# Designing a minibinder against a calponin-homology domain

The target is a calponin-homology (CH) domain-containing protein.

Target sequence: MLLEWCRARTRGYAHVDVQNFSGSWGSGLAFCALLHSFFPDAFDYAALDPSARRENFALAFATAEERADCAPLLEVEDMVRLPVPDAKCVYTYVQELYRCLVAKGLVKTKKR

Starting binder sequence: SNEIPLEELKDLIEELEEDKISDEEVIKQLEKILKKLSPEDVPIRIKVKMLIKIVKKRDKRDSKILLKFLYLLEDMLKDN

Folding the sequences together gives this model.
């Protein structure tokens, strides 16, 4: 459910293939792609580098806070210290981001 | 390698289940747990920091969600 939502929102974004809530989020670009899909004017996705993990995490978390009022539940330094993101931590963050986006009316929840 | 405050976490869970603890005291207890965790226990530390932010953020705390994360944290500490 949440994973399928993430896959749908990030379809077509370079360097992103969301398969899980762990390794798929390691470059930070999955977070960036998800945020960009809702806020395409926030930054230039095509200019991002998958190896720039720190910058990618920082950009995504800042964008989520500024545009979606999503509190930064994950810290950039913690994400950089982990070679592979922790699935439970990522899930919790993405779930909170989802709730914030619904609250702003940016996610349509009536789907048949 | 984990010198884990499992008993402190169990006490916190029990108090929350009985609705005997204020949000301010939950935050204080979670901060104590965080200080006792090894810097190397990054996933556990992240979860504790997230819980602190969740309690601080909500105007009206959802105790069931908080308990769910505390039970998950307890399981992580047992499986060191």
């Amino acid at each position: 459910m949440l994973l399928e939502w993430c896959r749908a929102r990030t379809r077509g974004y370079a360097h992103v293939d969301v398969q899980n809530f762990s390794g798929s989020w390691g470059s930070g670009l999955a977070f960036c792609a998800l945020l960009h899909s809702f806020f395409p004017d926030a930054f230039d996705y095509a200019a991002l580098d998958p190896s720039a993990r720190r910058e990618n995490f920082a950009l995504a978390f800042a964008t989520a806070e500024e545009r979606a009022d999503c509190a930064p539940l994950l810290e950039v330094e913690d994400m950089v210290r982990l070679p592979v993101p922790d699935a439970k931590c990522v899930y919790t963050y993405v779930q909170e981001l989802y709730r914030c986006l619904v609250a702003k009316g940016l996610v349509k929840t009536k789907k048949r | 390698s984990n010198e884990i405050p499992l008993e402190e976490l169990k006490d916190l869970i029990e108090e929350l289940e009985e609705d005997k603890i204020s949000d301010e005291e939950v935050i204080k207890q979670l901060e104590k747990i965080l200080k006792k965790l090894s810097p190397e226990d990054v996933p556990i530390r992240i979860k504790v920091k997230m819980l602190i932010k969740i309690v601080k953020k909500r105007d009206k705390r959802d105790s069931k969600i908080l308990l769910k994360f505390l039970y998950l944290l307890e399981d992580m500490l047992k499986d060191n």

Every structure and outcome here comes from computation, and none rests on a measured affinity.

## Helix 3 and the target surface around Leu82 and Cys89

What happens when the binder's proline 43 is changed to alanine? The change is predicted to be tolerated, with no real gain, so the starting design remains the baseline. Pro43 rests against the target's Leu82 and Asp86, whereas alanine reaches only Asp86. The binder's Lys47 trades its salt bridge with target Asp86 for a hydrogen bond to Thr92, and binder Leu72 leaves target Lys88. The proline ring appears dispensable.

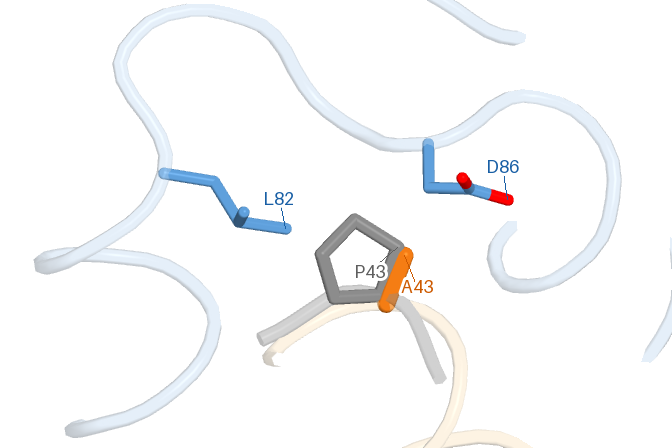
Proline 43 to alanine beside target Leu82 and Asp86, with the old side chain in gray, the new one in orange and target residues in blue. Here and below, any dashes link polar atoms that lie close in one sampled model; a bond that most other predictions lack is treated as absent in the text.

How does the binder fare with isoleucine 46 changed to phenylalanine? The calculation disfavors it. Ile46 sits against the target's Asp78, Leu82 and Cys89, but with phenylalanine the binder cannot be placed reliably. Both side chains are hydrophobic, so the trouble may be the size and rigidity of the ring.

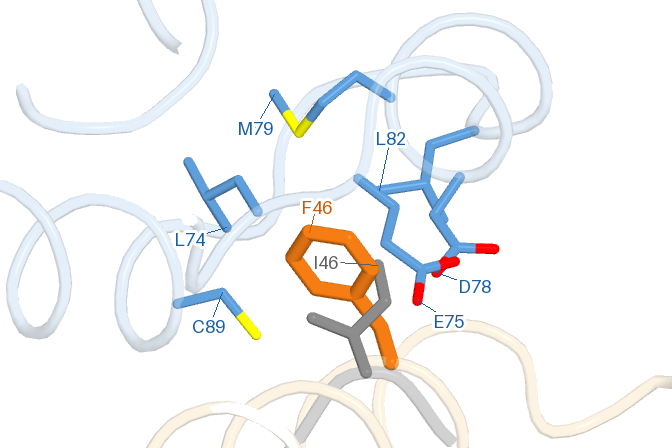
Isoleucine 46 to phenylalanine, with target Leu74, Asp78, Leu82 and Cys89.

What about methionine 50 to phenylalanine, one turn along the binder's helix? This design is disfavored too, and its position on the target becomes uncertain. Met50 lies among the target's Leu73, Leu74, Cys89 and Thr92. A flexible chain can plausibly follow this largely nonpolar surface more closely than a flat ring can.

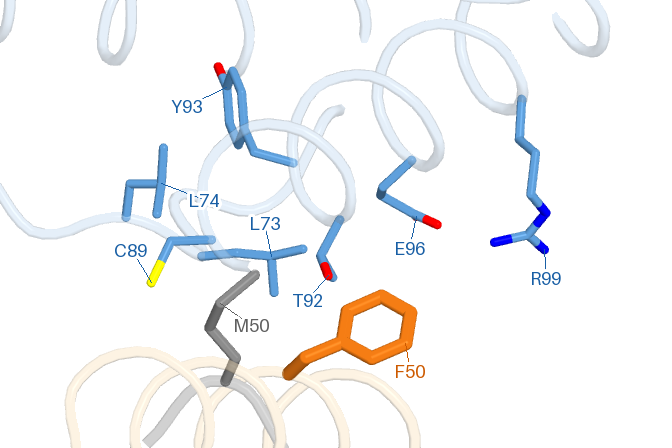
Methionine 50 to phenylalanine, with target Leu73, Leu74, Cys89, Thr92 and Tyr93.

## The acidic patch at Glu75 and Asp78

What follows from changing the binder's lysine 49 to asparagine? The change is predicted to be damaging. Lys49 forms salt bridges with the target's Glu75 and Asp78, while the asparagine design yields no dependable model of the complex. Asparagine is polar, but it is shorter and lacks the positive charge that complements this patch.

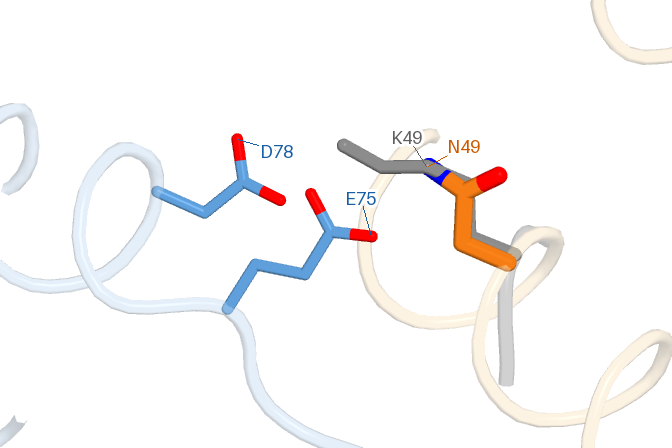
Lysine 49 to asparagine near target Glu75 and Asp78.

And lysine 49 to glycine? Again the design is disfavored, with no trustworthy placement, and the baseline keeps its lysine. Glycine has no side chain to offer the target's Glu75 and Asp78, and it can also loosen a helix. Since both replacements remove the charge, the lost salt bridges are the simplest shared explanation.

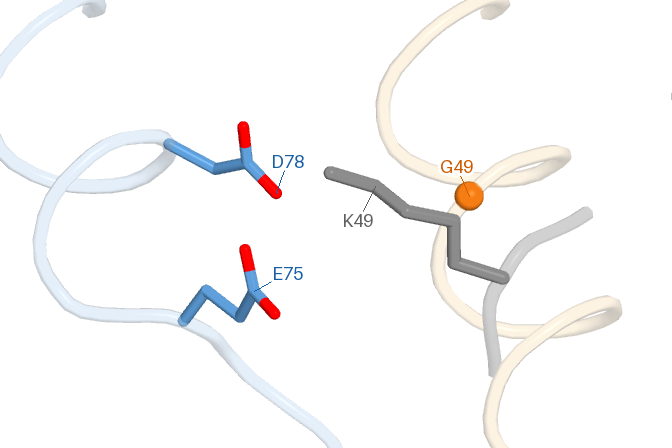
Lysine 49 to glycine near target Glu75 and Asp78.

## The target helix around Glu96 and Arg99

What does phenylalanine 69 to tyrosine do in the binder's helix 4? The calculation strongly favors it, and this design becomes the baseline. Phe69 touches the target's Thr92. Tyrosine keeps that contact, extends to Gln95 and Glu96, and forms a hydrogen bond with Glu96.

Other binder residues adjust as well: Ile54 meets target Glu96, Lys68 meets Tyr91, and Lys47 exchanges its salt bridge with Asp86 for a hydrogen bond to Thr92. The added hydroxyl probably suits the acidic partner and may help settle the wider interface.

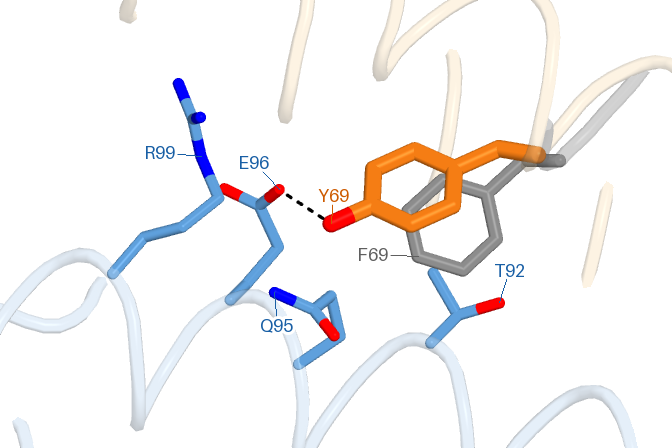
Phenylalanine 69 to tyrosine near target Thr92, Gln95, Glu96 and Arg99, with the old binder overlaid on the new pose.

How does arginine 58 to tyrosine, in a loop of the binder, compare? It is predicted to be severely damaging and is not kept. Arg58 lies near the target's Arg99, a pairing of like charges. Tyrosine removes that pairing, leans on target Glu96 and hydrogen-bonds to it, while binder Lys57 gains a hydrogen bond to the backbone of target Asp69. These contacts look helpful and do not explain the outcome.

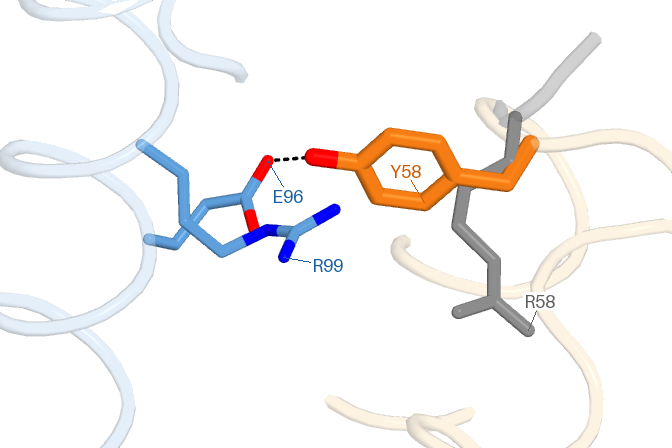
Arginine 58 to tyrosine beside target Glu96 and Arg99.

What is the effect of changing the binder's isoleucine 65 to glutamine? The calculation is essentially indifferent, so the baseline stands. Ile65 contacts the target's Gln95, and glutamine lies against Arg99 instead. This helix 4 position evidently accepts a polar residue, though exchanging one neighbor for another brings no clear benefit.

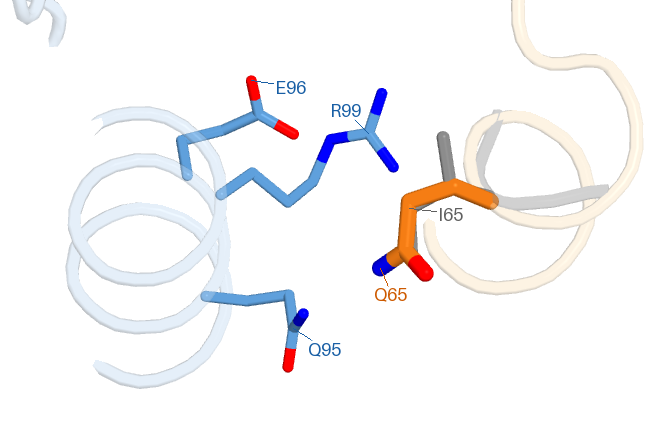
Isoleucine 65 to glutamine, with target Gln95, Glu96 and Arg99.

And if isoleucine 65 is changed to arginine? This is predicted to be advantageous, and Arg65 joins Tyr69 in the new baseline. Like glutamine, arginine moves from the target's Gln95 to Arg99, but it also forms a salt bridge with Glu96. That bridge is the likely source of the gain, apparently outweighing the nearby positive charge of Arg99.

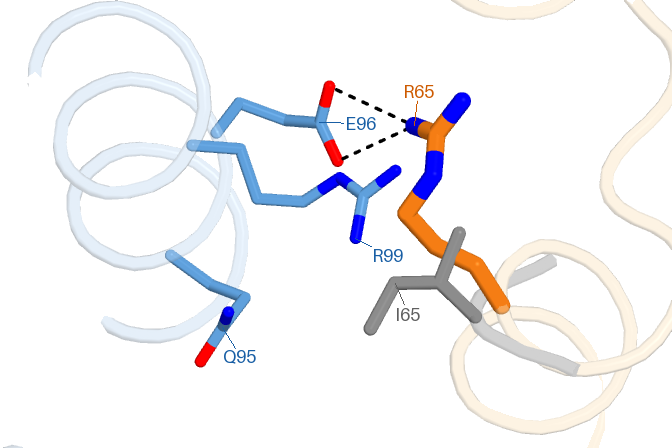
Isoleucine 65 to arginine, with target Gln95, Glu96 and Arg99.

## The interface near Lys88, Cys89 and Thr92

What happens with methionine 76 to leucine in the binder's helix 4? The calculation strongly disfavors this design. Either side chain touches the target's Lys88, but contacts are lost farther away: binder Ile54 leaves target Glu96, and binder Tyr69 no longer lies snugly against Gln95 and Glu96. The shorter, branched leucine may alter how the helix sits on the target.

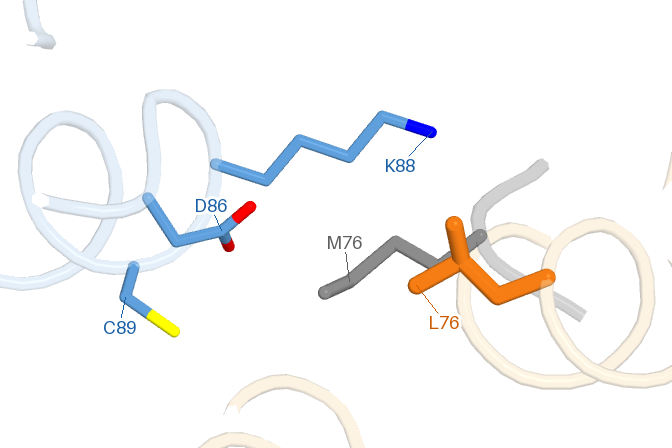
Methionine 76 to leucine, with target Asp86, Lys88 and Cys89.

Back on the binder's helix 3, what does isoleucine 46 to glutamate do? It is predicted to be highly damaging, and no reliable arrangement of the complex emerges. Glutamate would bring a negative charge next to the target's Asp78, where isoleucine offers a nonpolar surface to Leu82 and Cys89. Together with the phenylalanine design, this suggests that both shape and hydrophobicity matter here.

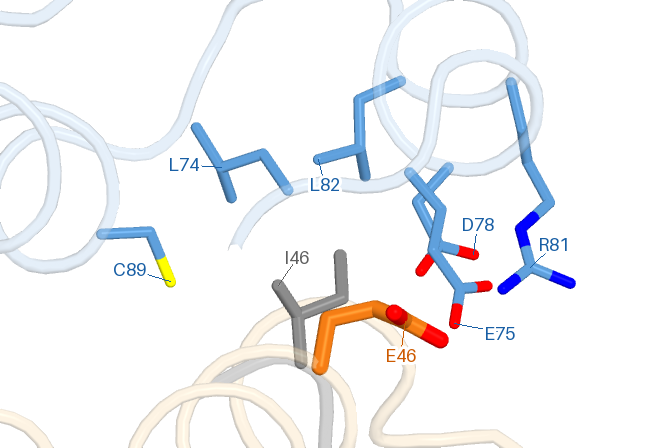
Isoleucine 46 to glutamate near target Glu75, Asp78, Leu82 and Cys89, with the variant overlaid on the earlier design's pose.

How does the binder respond to aspartate 75 to asparagine, in helix 4? The design is heavily disfavored by the calculation. Asp75 only grazes the target's Lys88, and asparagine does the same. Losing a negative charge near a lysine might seem to be the cause, but the contacts leave so large an effect unexplained.

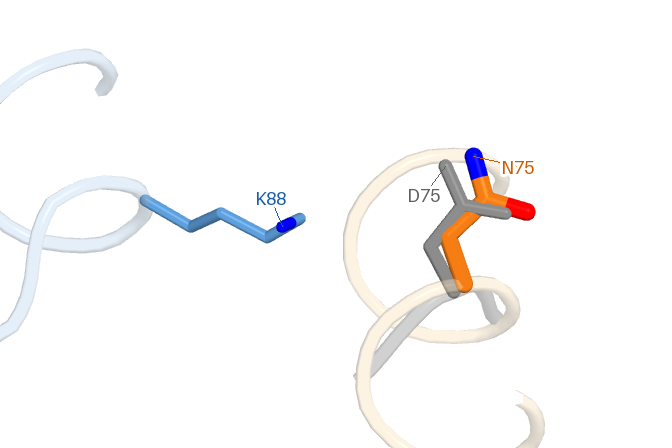
Aspartate 75 to asparagine beside target Lys88.

What comes of changing the binder's tyrosine 69 to asparagine? A large loss is predicted, so tyrosine stays. Its ring spans the target's Thr92, Gln95 and Glu96, whereas asparagine just brushes Thr92 and makes no hydrogen bond to Glu96. Binder Ile54 also loses touch with Glu96. A polar group alone seems insufficient without the ring's surface and reach.

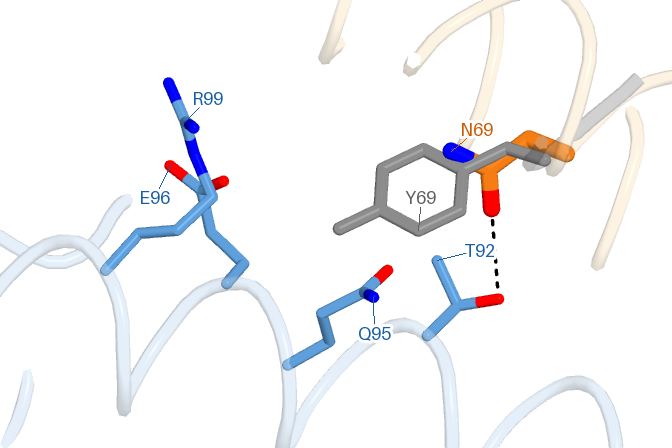
Tyrosine 69 to asparagine, with target Thr92, Gln95, Glu96 and Arg99.

What about the binder's aspartate 75 to valine? This change is predicted to be tolerated, without displacing the baseline. Valine makes fuller contact with the target's Lys88 than aspartate does, perhaps through the lysine's hydrocarbon stem. Because valine is also uncharged, loss of charge alone cannot account for the asparagine result.

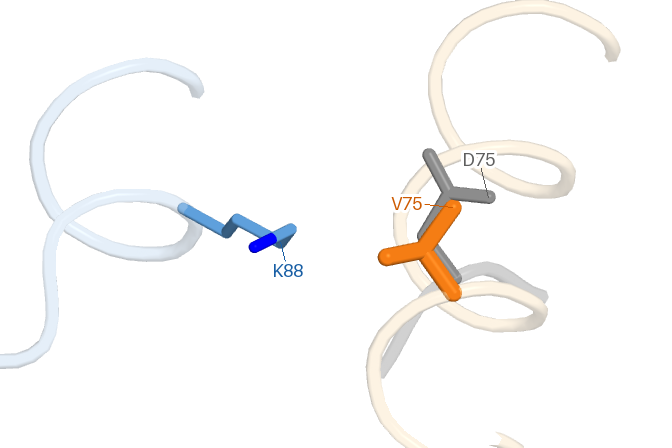
Aspartate 75 to valine beside target Lys88.

What results from isoleucine 54 to methionine on the binder's helix 3? The calculation disfavors it, and isoleucine is retained. Both residues touch the target's Leu73 and Glu96, so the contacts give no clear reason. Possibly the compact, branched isoleucine holds this spot more firmly than a flexible chain does.

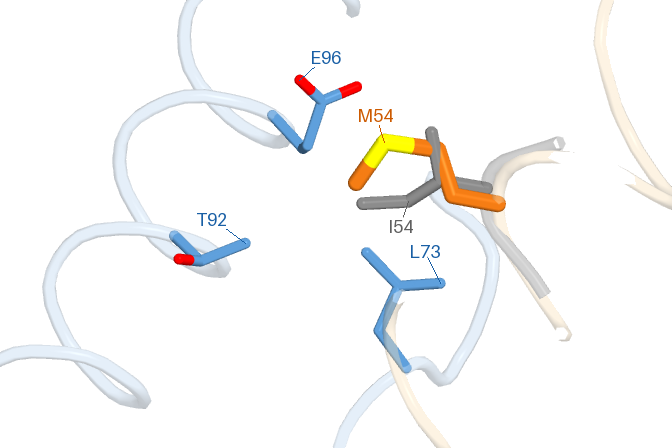
Isoleucine 54 to methionine, with target Leu73, Thr92 and Glu96.

What does the binder's lysine 47 to glutamine do? The change is favored by the calculation and enters the baseline. By this stage Lys47 has no salt bridge with the target's Asp86, but touches Cys89 and hydrogen-bonds to Thr92. Glutamine keeps the hydrogen bond and gives up the Cys89 contact. A neutral amide may do the same job without holding an unpaired charge near target Lys88.

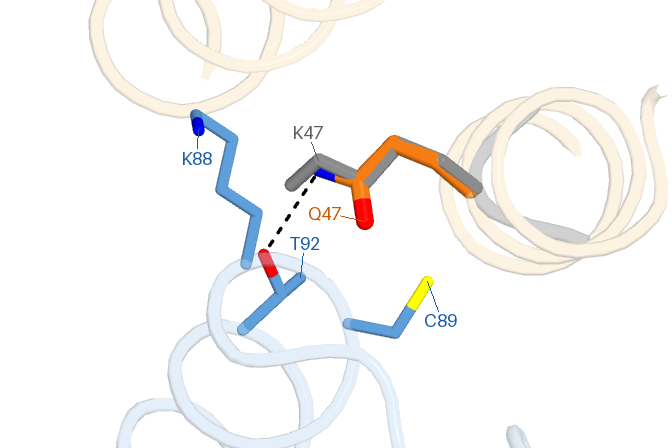
Lysine 47 to glutamine, with target Lys88, Cys89 and Thr92.

## The complete interface

The best design overall carries phenylalanine 69 to tyrosine, isoleucine 65 to arginine and lysine 47 to glutamine. The calculation favors it over the starting design by a wide margin and models its interface with confidence.

Final binder sequence: SNEIPLEELKDLIEELEEDKISDEEVIKQLEKILKKLSPEDVPIRIQVKMLIKIVKKRDKRDSKRLLKYLYLLEDMLKDN

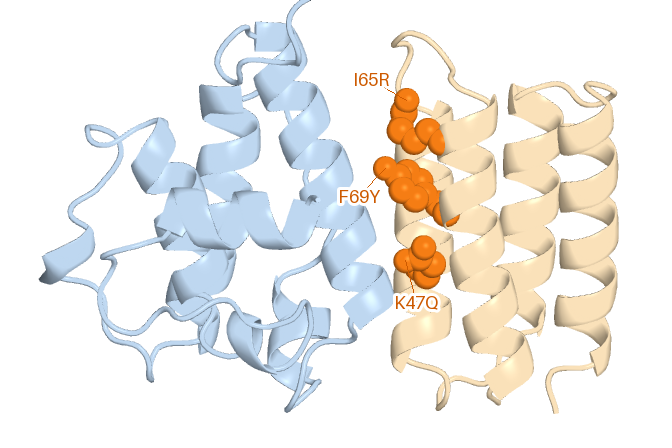
The whole final complex, with the target in pale blue, the binder in pale orange and the side chains that differ from the start as orange spheres.

## What this target wants from a binder

On the binder's helix 3, the predictions favor nonaromatic hydrophobic side chains: Ile46 against target Asp78 and Cys89, Met50 among Leu73, Leu74, Cys89, Thr92 and Tyr93, and Ile54 beside Leu73 and Glu96. They also favor a positive Lys49 facing target Glu75 and Asp78, and a neutral Gln47 hydrogen-bonding to Thr92. Binder Lys53 adds a salt bridge to target Glu75 and a hydrogen bond to the Pro72 backbone, though it was never varied.

On helix 4, the predictions favor partners for the target's Glu96: an aromatic hydrogen-bond donor at binder position 69 and a long, positive side chain at 65. Methionine is preferred to leucine at 76, against target Lys88.

Alanine at binder position 43 and valine at 75 are predicted to be tolerated. The changes to avoid, by the same predictions, are phenylalanine at 46 or 50, glutamate at 46, a short uncharged residue at 49, methionine at 54, tyrosine at 58, and asparagine at 69 or 75.